The target was the Spore coat protein U/FanG domain-containing protein from Pseudomonas, and the binder was an antibody Fv made of a VH and a VL chain, each numbered sequentially.

Target sequence: MTNQRLPRLECNPDTPYQMRVDGGLHGGVGEVRYMAASTGSKPIPYRLYQDAARRLPLVVDVPVSGRVPDSGTVELPLYARIERLAEVPRVGRYSDLVKVTVTW

Starting design: VH: QVQLVQSGAEVKKPGASVKVSCKASGYTSPNFIDSWVRQAPGQGIEWMGWISHYNGKTNYAQKVQGRVTMTTDRSTSTAYMDLRSLRSDDTAVYYCARSFTDSPYSSYYHLNLQVWGQGTTVTVSS VL: DVVMTQSPLSLPVTLGQPASISCRSSQSLVDSKGNNLLNWFQQRPGQSPRRLIYKASKRASGVPDRFSGSGSGTDFTLKISRVEAEDVGFYYCMQRLQSPATFGGGTKVEIK

A model of the two together, with the target as the first chain:
Amino acid sequence: MTNQRLPRLECNPDTPYQMRVDGGLHGGVGEVRYMAASTGSKPIPYRLYQDAARRLPLVVDVPVSGRVPDSGTVELPLYARIERLAEVPRVGRYSDLVKVTVTW
Amino acid sequence: QVQLVQSGAEVKKPGASVKVSCKASGYTSPNFIDSWVRQAPGQGIEWMGWISHYNGKTNYAQKVQGRVTMTTDRSTSTAYMDLRSLRSDDTAVYYCARSFTDSPYSSYYHLNLQVWGQGTTVTVSS
Amino acid sequence: DVVMTQSPLSLPVTLGQPASISCRSSQSLVDSKGNNLLNWFQQRPGQSPRRLIYKASKRASGVPDRFSGSGSGTDFTLKISRVEAEDVGFYYCMQRLQSPATFGGGTKVEIK
Repeated sequence: MTNQRLPRLECNPDTPYQMRVDGGLHGGVGEVRYMAASTGSKPIPYRLYQDAARRLPLVVDVPVSGRVPDSGTVELPLYARIERLAEVPRVGRYSDLVKVTVTW
Repeated sequence: QVQLVQSGAEVKKPGASVKVSCKASGYTSPNFIDSWVRQAPGQGIEWMGWISHYNGKTNYAQKVQGRVTMTTDRSTSTAYMDLRSLRSDDTAVYYCARSFTDSPYSSYYHLNLQVWGQGTTVTVSS
Repeated sequence: DVVMTQSPLSLPVTLGQPASISCRSSQSLVDSKGNNLLNWFQQRPGQSPRRLIYKASKRASGVPDRFSGSGSGTDFTLKISRVEAEDVGFYYCMQRLQSPATFGGGTKVEIK
């Protein structure tokens, strides 16, 4: 799985902001989300993280907070990781869709 | 908004250690570093070092190098400053201060000090 | 380390009158984009510092417009256009271009 750069905020320095990410389309809760294939195969669990090292999880619907730095810009990238599976999943294209909300 | 809350005042004897905590409200993005500074009674502000919660990297002022350890606990969003082998001239108010960054992977840390904790008084007396 | 020198050390002012605090650095504080990486902080009696000015001249959020910063390179000034009673306290400049960040020695503002 590859990571994507999603939200980029431009705002006056010192402005407080929050970001939250929903549980996606397949019943994500806590630290775990799911991607599914159109074929109805068993969904594959995955996690989202705030960092490339995947040490800072994004908990479903729990906001993370910060302030805009002196540059006026903030990058809030999301990184996915699929956990090692006990079973080999069926061949197919697995996907999910999450809503990212940034407020300021 | 992000608030930094520090642990309470400490009274210590020379030779002891002190560990000051600094807890951020709620979950925070990784776009920051935390600095520790201190202010002796009637004196100006002295920078002690910074720590990144993201990767645990630290940078310590030479004056306290070897006596200070800065750590974080990601599960509690708390930074710690541990100062060992205390002397009377370590008596000060200790502050944590947060500098926000534009990228979680910045290799260069600009110390903006945008948010400050309330301070922790540490008194070292025999 | 970059040495930051403030003057005056003590600044008695009359309410409603202007005040001016000088800060000089031992090295230029201009970054590659032309920004002057100089902050000003206010510390009221018994309180933690708060940031007033960043990039030499820009007011931080929530700072009254009677505070202004100016200067470039090595010479910087904080001005209070009309001093109010709540402006009593210590003021510090800080450079953040070079590691380690360093502070000026402070200026005490008091009402005479």

All structures and all effects on binding reported here were computed, not measured, and should be read as predictions.

The first candidate combined three VH substitutions, Y27W, T28H and V115E. In the starting design, CDR-H1 Tyr27 packed against target Val62 and Val64 and shared a backbone hydrogen bond with Ser65. Its neighbour Thr28 made only slight contact with Gln50, Val64 and Ser65, while CDR-H3 Val115 lay against Arg67. The combination was predicted to weaken binding by a large margin, and the starting design remained the incumbent. The variant could not be placed reliably on the target, so no new contacts can be described and no single substitution can be blamed.

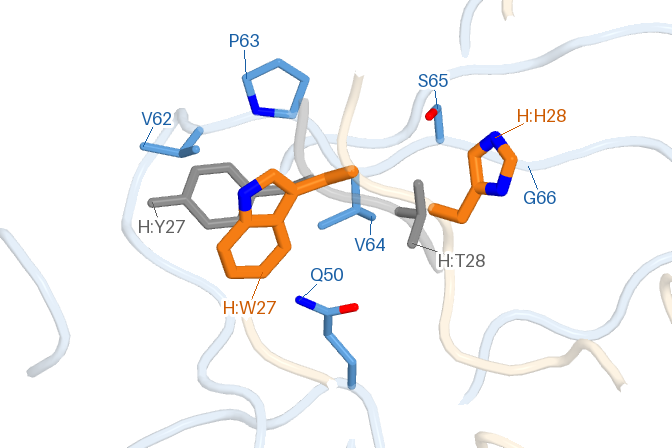
Close-up of VH Y27W and T28H near target Val62, Val64 and Ser65, with the old side chains in gray, the new ones in orange and the target's residues in blue. In every panel, a dashed line is a polar contact in that particular model; the discussion ignores those that don't recur across predictions.

The second candidate carried Y27I, S29A and F100L, all in VH. Besides the Tyr27 contacts, this set touched Ser29, whose side chain hydrogen-bonded to target Tyr17 and whose backbone paired with Ser65, and CDR-H3 Phe100, which packed on Gly66 and Arg67. A large predicted loss followed, and the incumbent stood. Again the model gave no dependable placement. S29A removes a hydroxyl that had a partner, which may have contributed, but the three changes cannot be separated.

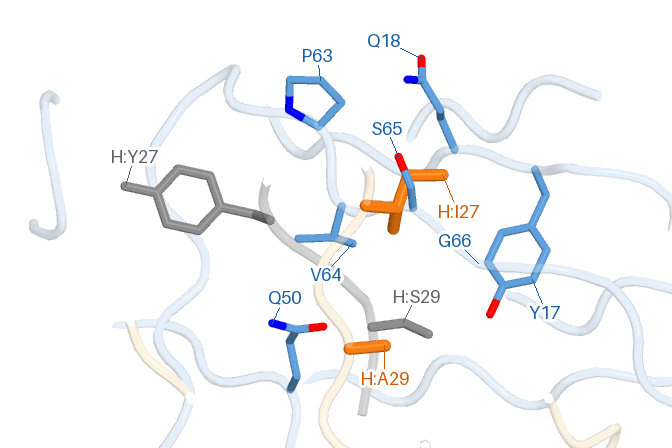
Close-up of VH Y27I and S29A, laid onto the earlier design's pose, near target Tyr17, Val64 and Ser65.

VH Y27M was then tested alone, replacing the aromatic ring over Val62 and Val64 with a flexible, nonpolar chain. The predicted effect was neutral, and the incumbent was retained. Met27 still packed on Val64 and kept the backbone pairing with Ser65, but no longer packed on Val62. Its nonpolar character probably preserved enough of the original contact with the valines.

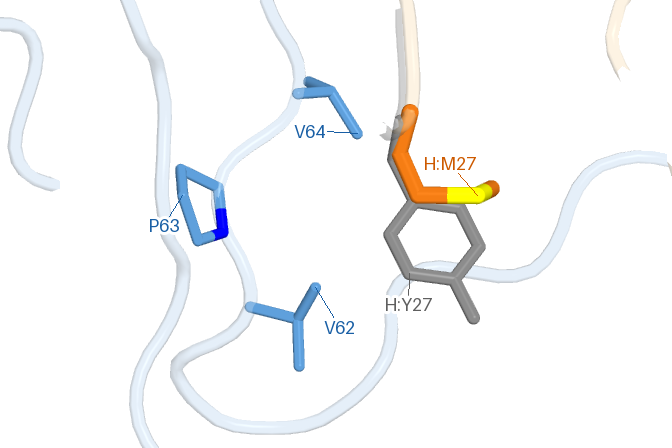
Close-up of VH Y27M near target Val62, Pro63 and Val64.

The next candidate joined VH S29N and D102L with VL Y54D. Ser29 held Tyr17 as before; CDR-H3 Asp102 paired with Glu75 through backbone atoms alone; and VL Tyr54, a framework residue, packed on target Pro13 and Asp70. The combination was predicted to destabilize the complex severely, leaving the incumbent in place. No trustworthy pose was obtained. One likely contributor is VL Asp54, which would bring a negative charge towards the target's own Asp70, though the other two substitutions may matter as much.

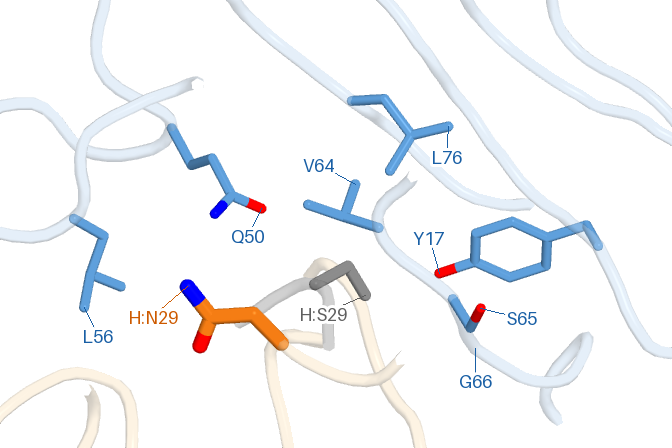
Close-up of VH S29N, laid onto the earlier design's pose, near target Tyr17, Ser65 and Leu76.

VL S61Q, in CDR-L2, was a single substitution. Ser61 packed on target Asp14 and hydrogen-bonded to it through its own backbone. No appreciable change was predicted, and the incumbent was kept. Gln61 preserved both interactions, although VH Val2 lost its packing on Ser65. Because the hydrogen bond comes from the backbone, it probably depends little on which side chain is present.

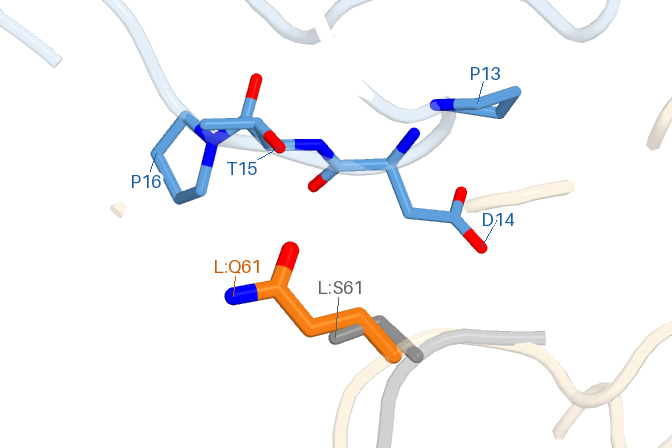
Close-up of VL S61Q near target Pro13, Asp14 and Pro16.

Another triple candidate held VH Y27I and N31D with VL Y54F. Asn31, in CDR-H1, used its side chain to hydrogen-bond to the backbone of target Glu75; the other two positions had the contacts already described. The predicted effect was plainly negative, and the incumbent did not change. Ile27 kept only its backbone pairing with Ser65, Asp31 made slight contact with Glu75, and VL Phe54 retained its packing on Pro13 and Asp70. Hydrogen bonds from VH Gln1 to Arg67 and from Ser29 to Tyr17 also disappeared. Asp31 places like charges near each other, a plausible part of the loss, but its share is unknown.

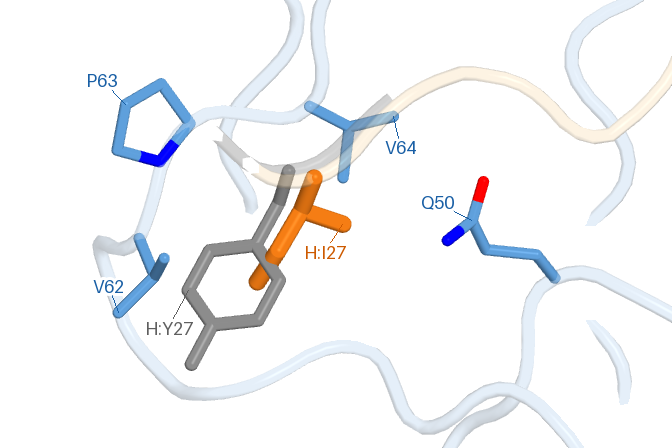
Close-up of VH Y27I near target Val62, Pro63 and Val64.

VH F100V changed one residue, trimming the ring that packed on target Gly66 and Arg67 to a small branched side chain. This was predicted to weaken binding greatly, so the incumbent was unchanged. The model could not settle on a pose. Since nothing else was altered, the loss can be assigned to this position, and the likely reason is that valine is too small to replace the broad aromatic surface.

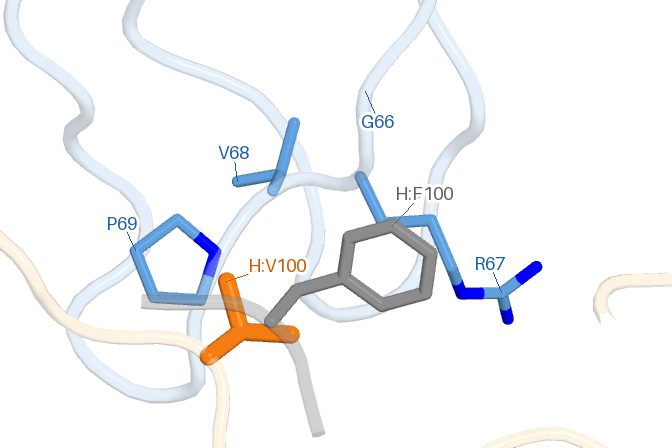
Close-up of VH F100V near target Gly66, Arg67 and Pro69.

VH N112S shortened a CDR-H3 side chain that packed on target Asp70. It was predicted to strengthen binding, and this candidate became the incumbent. The contacts do not explain the gain: Ser112 made only slight contact with Asp70, and the hydrogen bond from VH Gln1 to Arg67 was lost.

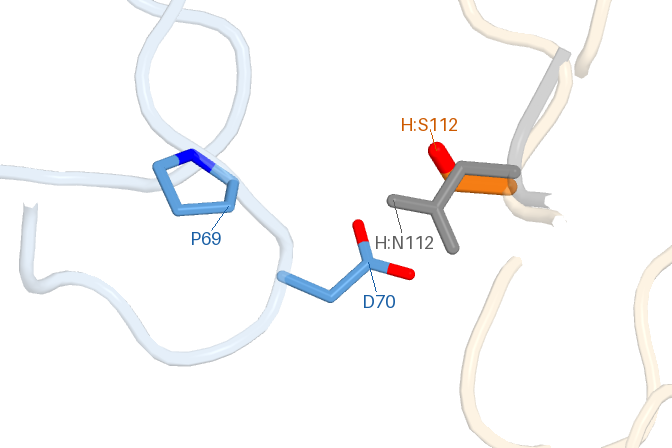
Close-up of VH N112S near target Pro69 and Asp70.

With Ser112 in place, VH S29L was tested alone. Ser29 still hydrogen-bonded to Tyr17 and paired with Ser65 through the backbone. The predicted loss was large, and the incumbent was not replaced. Leu29 actually packed on more of the target, reaching Tyr17, Gln50, Val64 and Ser65, and kept the backbone pairing. It could not keep the side-chain hydrogen bond to Tyr17, however, and VH Tyr54 and Phe100 lost their packing on Asp51 and Gly66. Extra nonpolar contact apparently did not compensate for the missing hydroxyl.

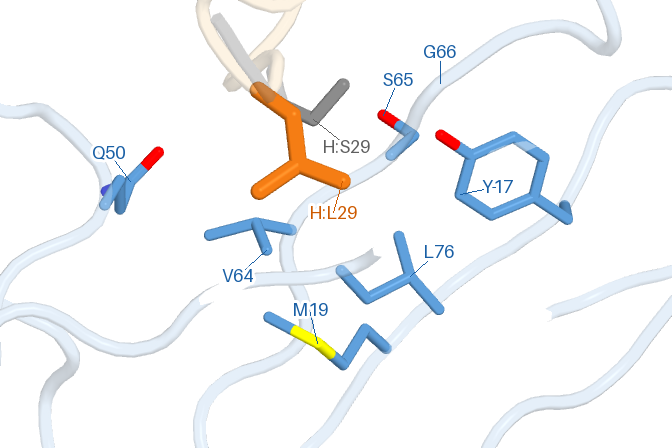
Close-up of VH S29L near target Tyr17, Gln50, Val64 and Ser65.

The following candidate combined VH F100L and S103A with VL Y54V. In the incumbent, Phe100 packed on Gly66, Arg67 and Pro69, Ser103 made slight contact with Glu75, and VL Tyr54 packed on Pro13 and Asp70. The complex was predicted to be strongly destabilized, and the incumbent held. No reliable pose emerged. Both F100L and Y54V remove an aromatic ring from the interface, which may be the cause, but the result does not divide the loss between them.

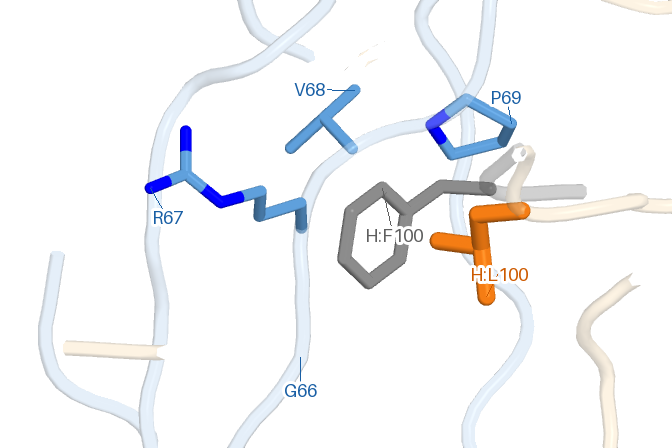
Close-up of VH F100L near target Gly66, Arg67 and Pro69.

VH S29T and H110Y were next combined with VL A101P. Ser29 had its usual contacts with Tyr17 and Ser65, whereas CDR-H3 His110 and CDR-L3 Ala101 had no steady contact with the target. A predicted gain resulted, and this candidate became the new incumbent. Thr29 kept both hydrogen bonds and added packing on Tyr17, Val64 and Leu76. Threonine's hydroxyl and additional methyl group fit that pattern, though the two substitutions away from the target may also have helped. Elsewhere, VH Tyr54 gained a backbone hydrogen bond to Arg55, and Ser112 one to Asp70.

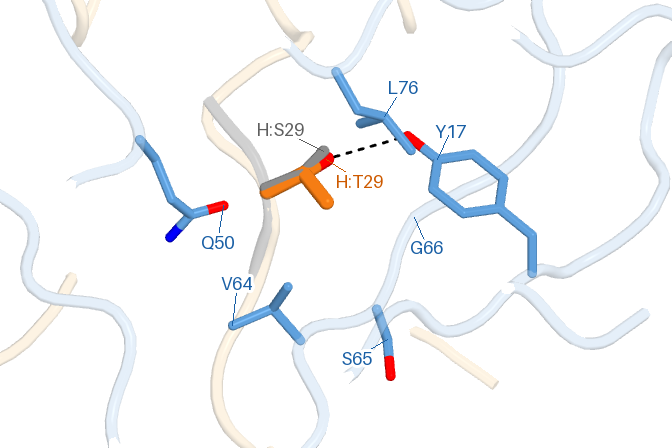
Close-up of VH S29T near target Tyr17, Val64, Ser65 and Leu76.

A further triple candidate contained VH Y54I and Y110L with VL R96K. CDR-H2 Tyr54 packed on Asp51 and hydrogen-bonded to Arg55 through its backbone, Tyr110 had no steady contact, and CDR-L3 Arg96 formed a salt bridge with Asp70. The set was predicted to strengthen binding, and it became the incumbent. VL Lys96 maintained the salt bridge, as expected from its equal charge. Ile54 lost steady contact with the target, while the Thr28 backbone bonded to Gln50 and the Tyr105 side chain to the backbone of Ala52. Ser112 lost its bond to Asp70. Which substitution produced the gain remains unresolved.

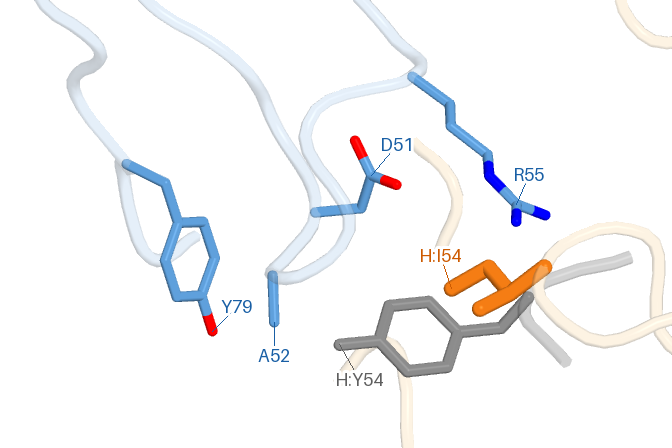
Close-up of VH Y54I near target Asp51, Ala52 and Arg55.

VH T28Y and S112Y were then joined with VL S61L. Thr28 contributed its backbone bond to Gln50, Ser112 made slight contact with Asp70, and VL Ser61 retained its packing and backbone bond at Asp14. The predicted effect was strongly negative, and the incumbent survived. The variant had no dependable placement. Two bulky tyrosines at positions previously occupied by small residues may have been difficult to accommodate, but this was not tested separately.

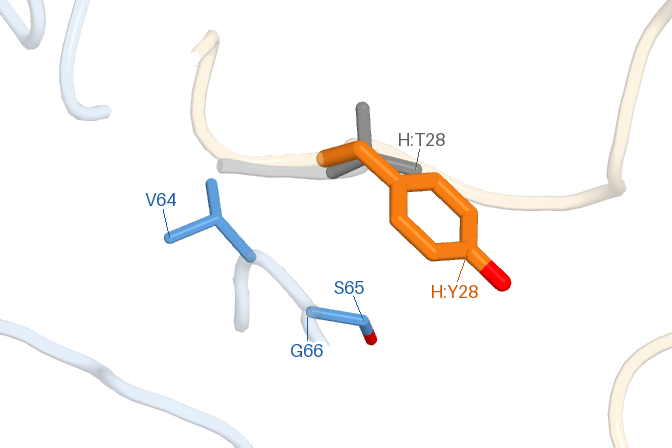
Close-up of VH T28Y near target Val64, Ser65 and Gly66.

VH Q114K was a single change in CDR-H3. The Gln114 side chain hydrogen-bonded to target Asp14 and to the backbone of Val68. A large loss was predicted, and the incumbent stayed. No reliable pose was available to show what replaced those bonds. Lysine's positive charge might have been expected to suit Asp14, so charge alone does not explain the result.

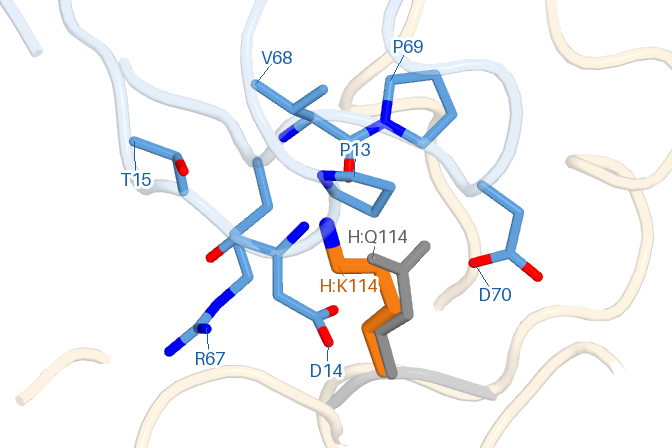
Close-up of VH Q114K, laid onto the earlier design's pose, near target Asp14, Arg67 and Val68.

Another candidate brought together VH Y27S and S112N with VL Y54Q. Tyr27 packed on Val62 and Val64, Ser112 made slight contact with Asp70, and VL Tyr54 covered Pro13 and Asp70. Binding was predicted to be far weaker, and the incumbent was again retained. Ser27 kept Val64 and the Ser65 pairing but not Val62; Asn112 packed on Asp70; and VL Gln54 lost Pro13. VH Arg74 gained packing on Leu56, while Thr28 lost its bond to Gln50. Replacing two aromatic side chains with polar ones probably weakened the nonpolar contacts, although S112N may also have contributed.

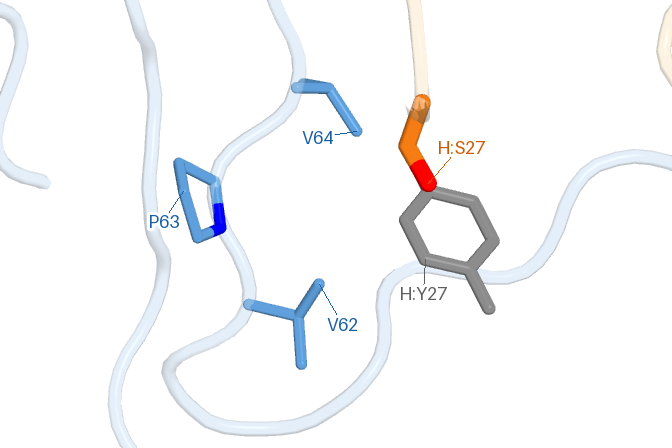
Close-up of VH Y27S near target Val62, Pro63 and Val64.

The best design overall was therefore the candidate that introduced Y54I, Y110L and R96K. Relative to the start it carries VH S29T, Y54I, H110L and N112S, and VL R96K and A101P, with a large predicted gain in binding.

Final design: VH: QVQLVQSGAEVKKPGASVKVSCKASGYTTPNFIDSWVRQAPGQGIEWMGWISHINGKTNYAQKVQGRVTMTTDRSTSTAYMDLRSLRSDDTAVYYCARSFTDSPYSSYYLLSLQVWGQGTTVTVSS VL: DVVMTQSPLSLPVTLGQPASISCRSSQSLVDSKGNNLLNWFQQRPGQSPRRLIYKASKRASGVPDRFSGSGSGTDFTLKISRVEAEDVGFYYCMQKLQSPPTFGGGTKVEIK

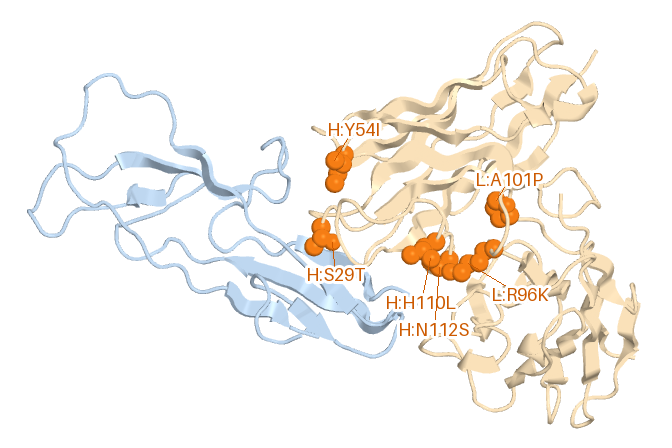
The whole final complex, with the target in pale blue, the binder in pale orange and the side chains that differ from the start shown as orange spheres.

For this target, the predictions favor a large aromatic side chain at VH 100, over Gly66, Arg67 and Pro69: valine alone was very costly, and leucine fared badly in both combinations. VH 29 favors a small residue with a hydroxyl that can reach Tyr17. Threonine appeared in an improved combination, while leucine alone was strongly unfavorable. VH 27 is best kept nonpolar against Val62 and Val64; tyrosine and methionine were about equal, whereas isoleucine, serine and tryptophan appeared only in losing combinations. Glutamine should be kept at VH 114, and serine is preferred to asparagine at VH 112. On VL, a positive charge at 96 suits Asp70, and lysine can serve there. VL 61 tolerates glutamine. An aromatic residue at VL 54 is the cautious choice, since aspartate, valine and glutamine all came with large losses, but never alone. The predictions advise against shrinking Phe100, removing the hydroxyl at VH 29, or placing acidic side chains near Asp70 or Glu75, the last with less certainty because those changes were tested only in combination.